Engineer: The target is the pilus assembly protein PilM from an Acidobacteriota bacterium, possibly a single domain of it, and the site lies where a helix runs alongside several strands.

The target sequence is: MSEPASPPMGRLDAVDVGSKKLTVQTEFFSRPTWRIETKIYLGGALKKVYTEDLAATPEPELQRRVDSFHQEKMDEIVSGLRRLSQ

The starting nanobody is: EVQLVESGGGLVQPGRSLTLSCAASGFSDDPEVDGWYRQAPGKQRELVAAILFGLTKYADSVKGRFTISRDNAKNSIYLQMNSLRPEDTALYYCARIYFRRGRVRTVWGQGTQVTVSS

The two are predicted to dock like this:
């Protein structure tokens, strides 16, 4: 697919877990197809990649989709950490 | 159909070791949490050990004695149990926990019995 006229901005957040840090990085990619990738790092090492296909997504919606996907993963990580502390 | 199958339980004397294994089949993706839980007669099921993105967590009662690990190539998780005590006697369950659209989905194995007795 071609590059969108206004590519969405990515997101980067971190969650502290004791002396370590979980990093959540969400990026938009236009090639080969429009998609979101959210990468989870622990101590700088890549642990998981989540992908959402955006090929059918209208260009004005791209930023909202990136932001909501990122926040969904942040919420899931926080919930999972809470579950392990119980 | 997804399935978790535990193995490695048995009757052992106090102070001995066991390794539990959990083989996963039919899953299309890796879980957010791999875990071992246990349930003793008359008690609630409790977390023993878990892995979240490579971060390990242990119940206080097993810390320093038990080690959880994962082998991605074999699609399996393990629980190494050292210095076993009678209070470790329980039915041990493997679990996979998936985070999906704000929900939590847990898949359980059938369990394997560990009995620590003289």
């Amino acid at each position: 697919m071609s590059e969108p006229a206004s590519p969405p901005m990515g997101r980067l957040d971190a969650v502290d877990v004791g002396s370590k840090k979980l990093t959540v990085q969400t990026e938009f990619f236009s090639r080969p197809t429009w998609r979101i990738e959210t990468k989870i790092y622990l101590g700088g090492a890549l642990k998981k990649v989540y992908t959402e296909d955006l090929a059918a997504t209208p260009e004005p919606e791209l930023q909202r989709r990136v932001d909501s996907f990122h926040q969904e993963k942040m919420d899931e990580i926080v919930s999972g950490l809470r579950r392990l502390s119980q | 159909e997804v399935q978790l199958v535990e193995s490695g339980g048995g009757l052992v004397q106090p102070g001995r070791s066991l390794t539990l294994s959990c083989a996963a089949s039919g899953f299309s993706d890796d879980p957010e949490v791999d875990g071992w839980y246990r349930q003793a007669p008359g008690k609630q099921r409790e977390l023993v050990a878990a892995i979240l993105f490579g971060l390990t967590k242990y119940a206080d009662s097993v810390k320093g004695r038990f080690t959880i690990s994962r082998d991605n190539a074999k699609n399996s998780i393990y629980l190494q149990m050292n210095s076993l005590r009678p209070e470790d006697t329980a039915l041990y369950y493997c679990a996979r926990i998936y985070f999906r659209r704000g929900r939590v989905r847990t898949v359980w194995g059938q369990g394997t019995q560990v009995t620590v007795s003289s």

Analyst: All the structures and binding effects here are computed, not measured. Numbering runs sequentially along each chain, without an antibody scheme, and every mutation is in the binder.

Engineer: The first trial puts isoleucine in place of Gly54 in CDR2 and tyrosine in place of Phe99 in CDR3. How does it fare?

Analyst: It ranks lower, so the start remains the working design. Ile54 rests against the target's Leu42 and Lys47, where glycine only grazed Leu42. Tyr99 keeps target Glu76 but trades Gly80 for Ser79. The pose shifts, and binder Phe53 loses target Ile77. Neither mutation can be blamed alone.

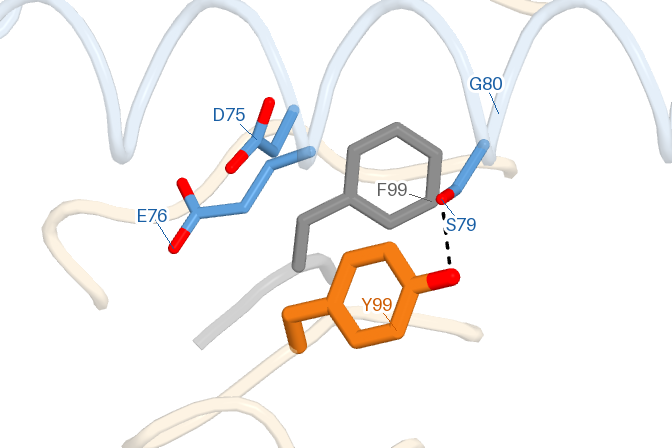
Tyrosine in place of Phe99, with the old side chain gray, the new one orange, and target Asp75, Glu76, Ser79 and Gly80 blue. Dashes in these pictures mark polar contacts in a single prediction; the text counts only contacts that most of the models share.

Engineer: What about arginine in place of Leu55, in CDR2?

Analyst: That is predicted to weaken binding greatly. Leucine lies against the target's Val17 and Leu42, whereas the variant has no reliable placement. A charged group probably suits this greasy patch poorly.

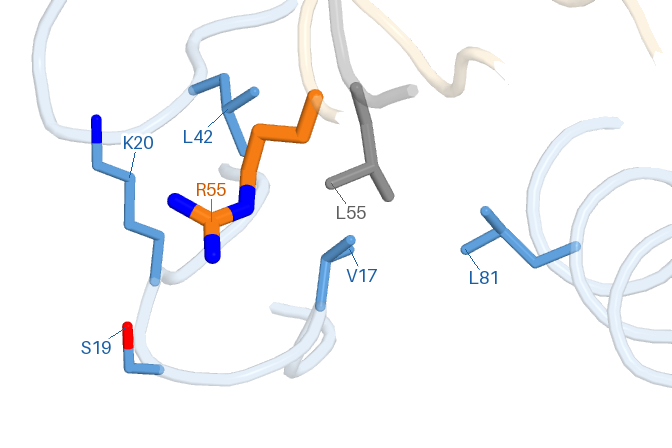
Arginine in place of Leu55, near target Val17, Lys20 and Leu42.

Engineer: And methionine in place of Leu52, in the same loop?

Analyst: It ranks higher and becomes the working design. Leucine touches Leu81 and Leu84 on the target helix; methionine keeps both and adds Ile77 and Gly80. Its longer, flexible chain seems to follow the helix surface more closely.

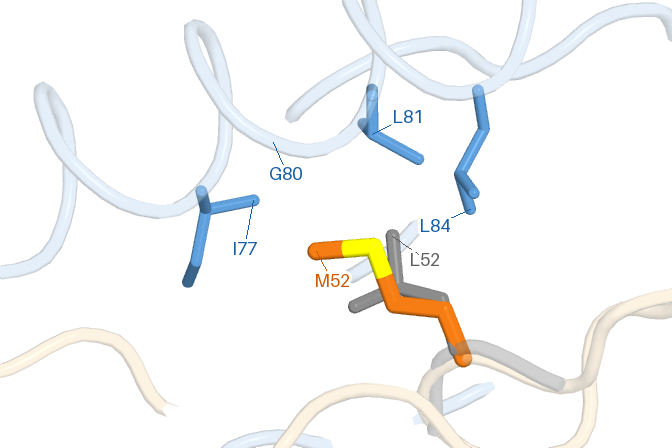
Methionine in place of Leu52, with target Ile77, Gly80, Leu81 and Leu84.

Engineer: How about isoleucine in place of Met52, with arginine in place of Gly54?

Analyst: The pair is expected to reduce affinity sharply. Methionine's fit along the helix gives way to an uncertain pose. Isoleucine's branching near the backbone or arginine's bulk and charge could be responsible, but this trial cannot separate them.

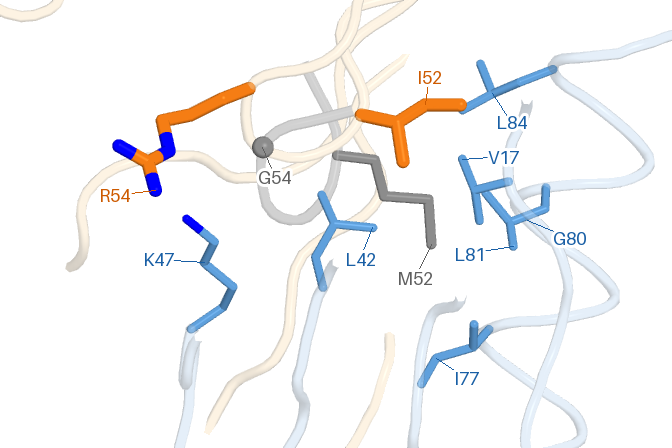
Isoleucine in place of Met52 and arginine in place of Gly54, near target Leu42, Lys47, Ile77 and Leu81.

Engineer: In CDR3, what does histidine in place of Arg101 do?

Analyst: The ranking hardly moves, and arginine stays. In the working design it makes a salt bridge with target Glu52 and a backbone hydrogen bond to Glu76, while histidine only brushes target Glu72 and Glu76. The salt bridge therefore looks dispensable.

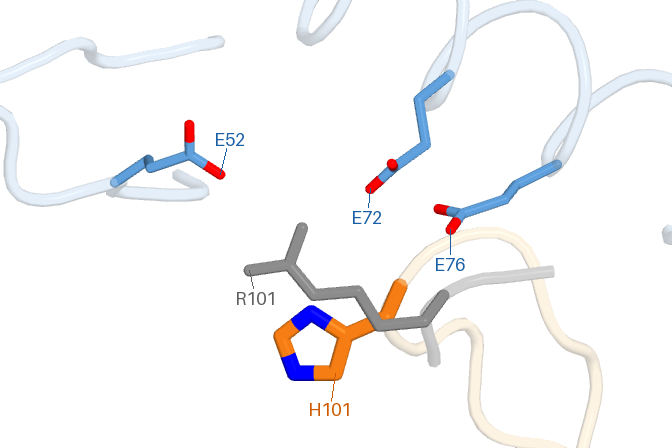
Histidine in place of Arg101, with target Glu52, Glu72 and Glu76.

Engineer: What about leucine in place of Gly54?

Analyst: It ranks far lower. Glycine sits just within reach of target Leu42, and with leucine no dependable pose emerges. Since this mutation comes alone, it suggests that the loop needs glycine's small size or backbone freedom, which could also account for the earlier pairs involving this position.

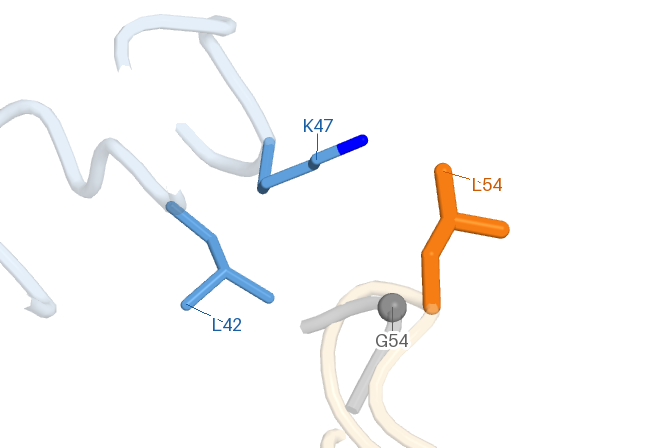
Leucine in place of Gly54, beside target Leu42 and Lys47.

Engineer: And lysine in place of Arg100, in CDR3?

Analyst: Predicted binding is essentially unchanged, so the mutation is not kept. Arginine sits near the target's Lys48, another positive charge, while lysine skims target Glu76. The swap preserves the charge, and neither side chain appears to contribute much.

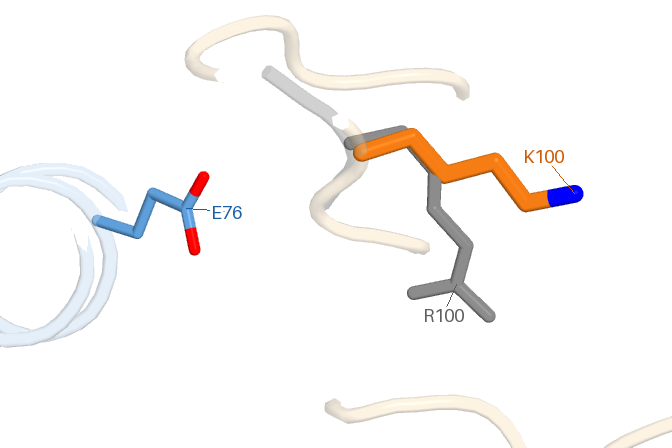
Lysine in place of Arg100, with target Glu76.

Engineer: What happens with methionine in place of Phe53 and glutamate in place of Leu55?

Analyst: Together they are predicted to weaken binding severely. In the working design, Phe53 nestles among target Leu22, Ile40, Lys47, Lys48 and Ile77, and Leu55 meets target Val17, Leu22 and Leu42. The variant cannot be placed with confidence. Losing the ring and bringing charge to a nonpolar surface are both plausible causes.

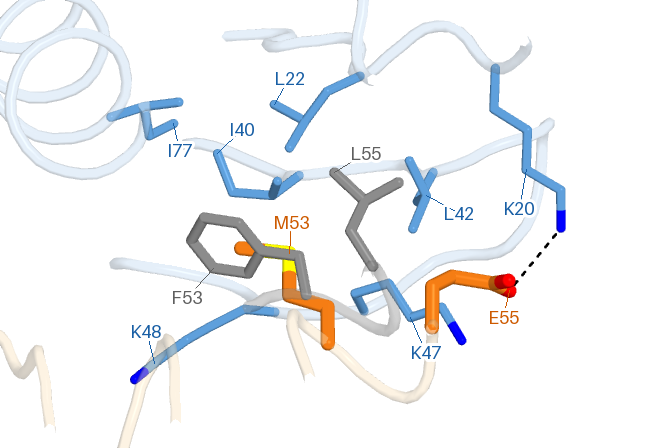
Methionine in place of Phe53 and glutamate in place of Leu55, near target Leu22, Ile40, Leu42 and Ile77.

Engineer: And aspartate in place of Phe53, with methionine in place of Gly54?

Analyst: This ranks far lower, with no trustworthy pose. A short acid replaces the ring that bridges the target's strands and helix, and a long side chain replaces glycine. Either might be enough to disrupt the fit.

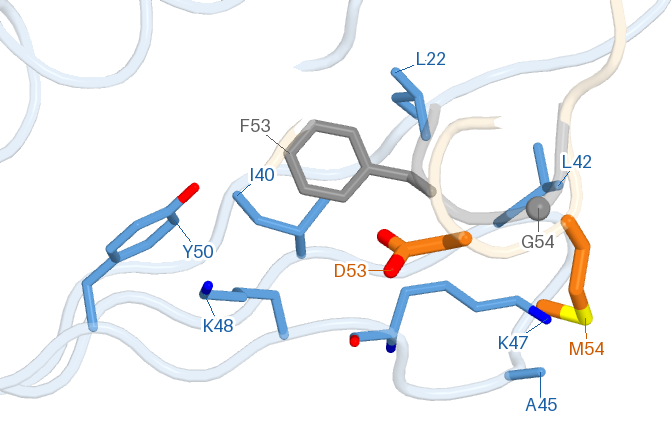
Aspartate in place of Phe53 and methionine in place of Gly54, laid onto the earlier design's pose near target Leu22, Ile40, Leu42 and Lys47.

Engineer: How does isoleucine in place of Leu55 do alongside glycine in place of Arg101?

Analyst: The combination is expected to enhance affinity, and both mutations enter the working design. Ile55 retains target Val17, Leu22 and Leu42 and adds Lys20. Gly101 gives up the salt bridge but keeps the backbone hydrogen bond to target Glu76. Elsewhere, binder Phe99 gains target Ile77, while Met52 loses target Gly80 and Gly102 loses its bond to target Glu76. The benefit could come from closer packing, a freer CDR3, or both.

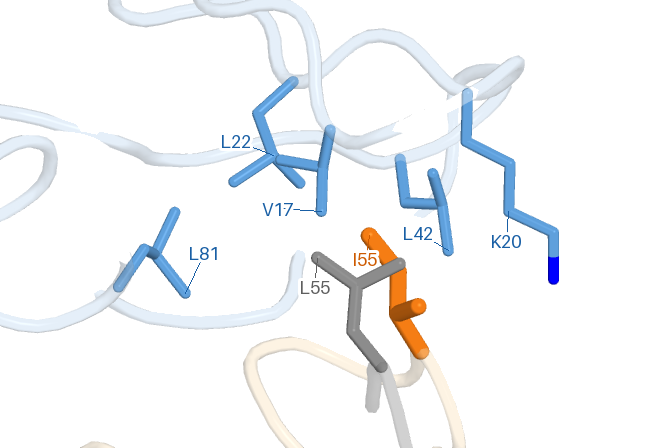
Isoleucine in place of Leu55, with target Val17, Lys20, Leu22 and Leu42.

Engineer: What about phenylalanine in place of Gly102, in CDR3?

Analyst: It ranks about level, and glycine stays. Both residues make a backbone hydrogen bond to target Arg83, and the ring finds no additional contact, which may be why it adds nothing.

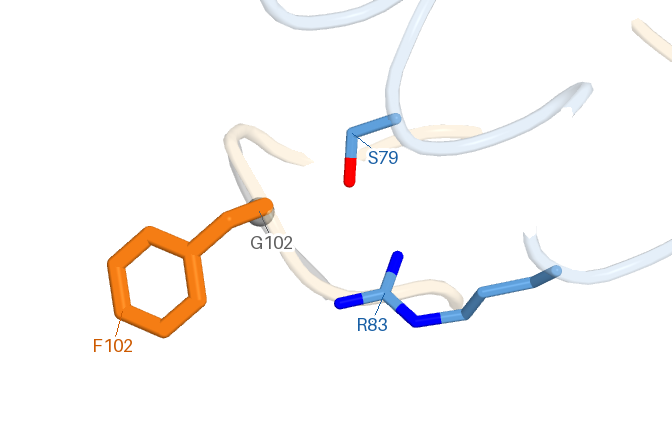
Phenylalanine in place of Gly102, near target Ser79 and Arg83.

Engineer: And isoleucine in place of Phe99?

Analyst: Expected affinity is much the same, so phenylalanine remains. The ring covers target Glu76, Ile77 and Gly80, whereas isoleucine reaches only Glu76. The pose shifts, and in CDR1, Asp30 and Glu32 lose contacts while Pro31 and Val33 gain some, perhaps offsetting the losses.

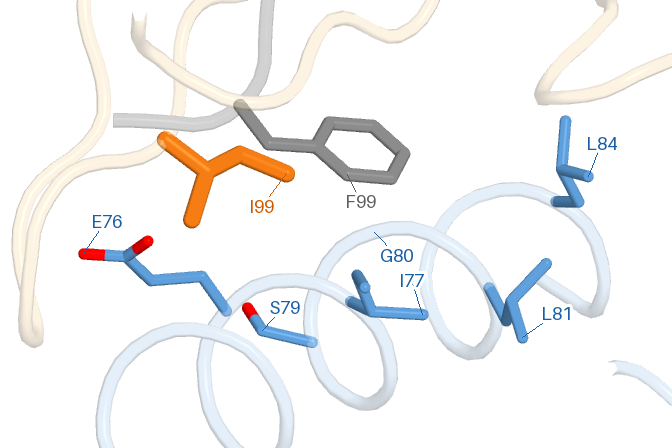
Isoleucine in place of Phe99, with target Glu76, Ile77 and Gly80.

Engineer: Further along CDR3, what does leucine in place of Arg103 do?

Analyst: It is predicted to weaken binding. Arginine only grazes target Arg83, and leucine has no lasting contact. Binder Lys57 gains target Leu84 and binder Phe99 loses target Ile77, but the contacts do not clearly explain the result.

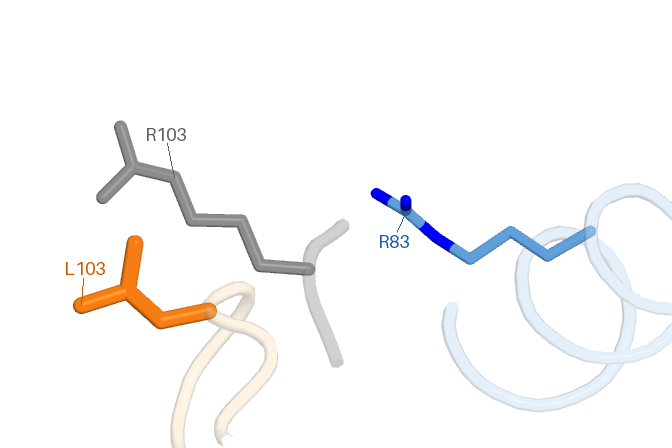
Leucine in place of Arg103, near target Arg83.

Engineer: How about proline in place of Gly101?

Analyst: The rank is about the same, and glycine is retained. Proline exchanges the backbone hydrogen bond to target Glu76 for packing against that residue. It has no amide hydrogen to donate, but its ring may compensate.

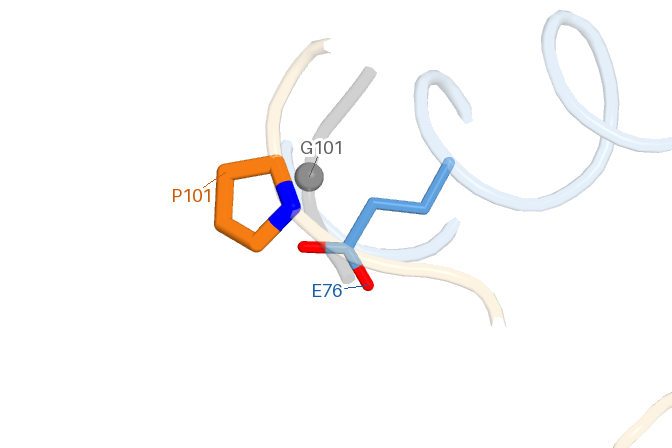
Proline in place of Gly101, beside target Glu76.

Engineer: In CDR1, what about leucine in place of Val33?

Analyst: That is expected to reduce affinity. Valine rests on target Leu84; leucine keeps that contact and reaches target Arg83, as does binder Ile97. The added contacts do not account for the drop, though the larger side chain might crowd the helix.

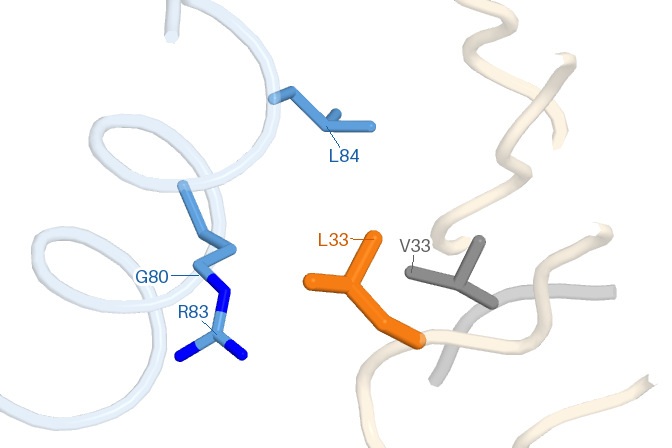
Leucine in place of Val33, with target Gly80, Arg83 and Leu84.

Engineer: And valine in place of Ile55?

Analyst: It ranks lower, so isoleucine stays. Valine holds on to target Val17 and Leu42 but loses Lys20 and Leu22. With the same branching and one carbon fewer, it seems too short to fill the patch, despite contacts gained elsewhere.

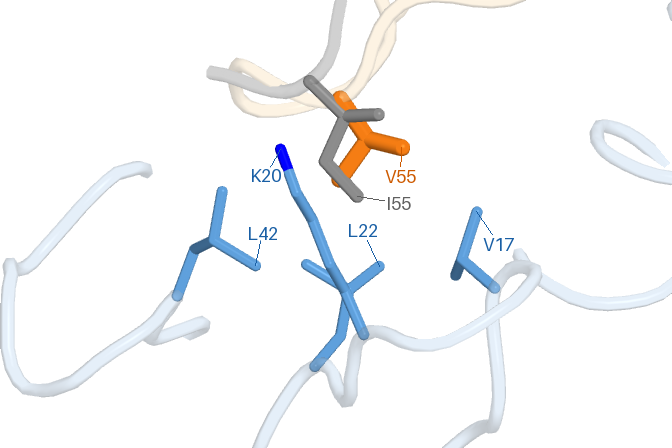
Valine in place of Ile55, with target Val17, Lys20, Leu22 and Leu42.

Engineer: What does glutamate in place of Phe53 do?

Analyst: This mutation is predicted to weaken binding greatly. Glutamate still touches target Ile40 and Lys48 and forms a hydrogen bond to Tyr50, but loses Leu22, Lys47 and Ile77. The pose shifts, taking CDR1 contacts from target Lys48 and Tyr50 to Lys73. The new polar contacts apparently cannot replace the ring's hydrophobic packing.

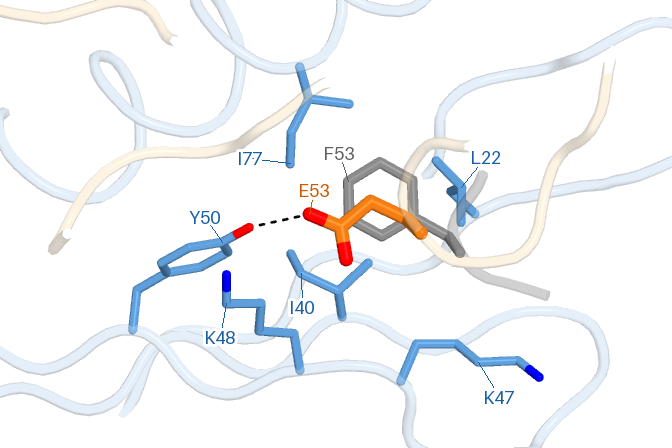
Glutamate in place of Phe53, among target Leu22, Ile40, Lys48, Tyr50 and Ile77.

Engineer: And serine in place of Val104, in CDR3?

Analyst: It ranks higher and joins the working design. Valine only brushes target Arg83 and serine makes no stable contact, so the effect is probably indirect. The pose shifts: binder Pro31 settles against target Tyr50, Lys73 and Glu76, while binder Asp30 and Glu32 release target Lys48 and Tyr50. Why serine favors this is unclear.

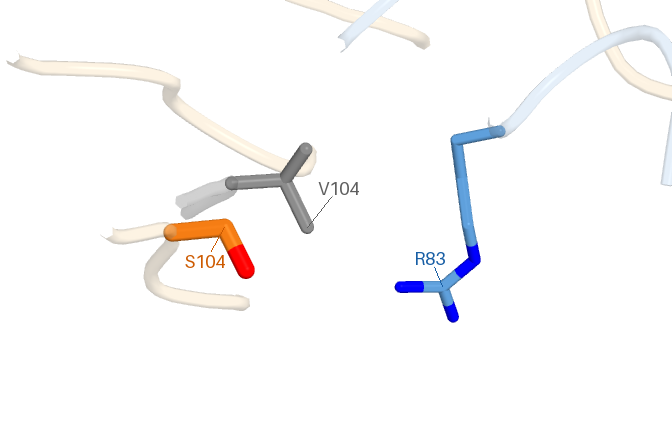
Serine in place of Val104, near target Arg83.

Engineer: What about glutamine in place of Phe53, with tyrosine in place of Ile55?

Analyst: These are expected to reduce affinity steeply. In the working design, Phe53 occupies its usual site, now including target Tyr50, and Ile55 meets target Val17, Leu42 and Leu84. The variant has no convincing pose. Glutamine may be too polar or tyrosine too bulky.

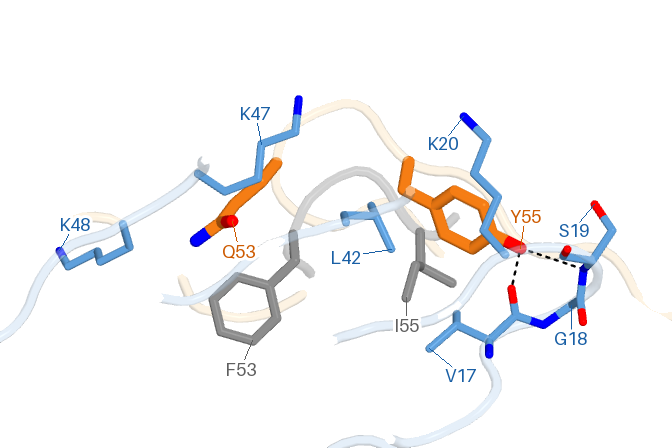
Glutamine in place of Phe53 and tyrosine in place of Ile55, near target Val17, Leu42, Lys47 and Lys48.

Engineer: Which design is best overall?

Analyst: The one with methionine in place of Leu52, isoleucine in place of Leu55, glycine in place of Arg101 and serine in place of Val104. It ranks far higher than the start, and its interface is predicted with confidence.

Its sequence is: EVQLVESGGGLVQPGRSLTLSCAASGFSDDPEVDGWYRQAPGKQRELVAAIMFGITKYADSVKGRFTISRDNAKNSIYLQMNSLRPEDTALYYCARIYFRGGRSRTVWGQGTQVTVSS

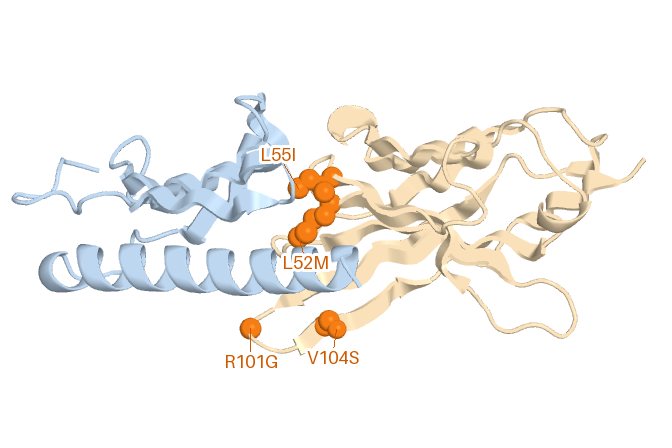
The final complex, with the target pale blue, the binder pale orange and side chains that differ from the start as orange spheres.

Engineer: So what does this target want from a binder?

Analyst: The predictions favor a hydrophobic CDR2 spanning the target's strands and helix: flexible Met52 on the helix, aromatic Phe53 between the two, glycine at 54, and a medium aliphatic side chain at 55, where isoleucine outranks valine. The binder's Pro31, Val33, Ile97 and Phe99 extend the packing along the helix, and Gly101 adds a backbone hydrogen bond.

CDR3 looks more tolerant at positions 99 to 102, although arginine is favored over leucine at 103 and serine over valine at 104. The predictions argue against enlarging Val33 or Gly54, making position 53 polar, and putting charge at 53 or 55.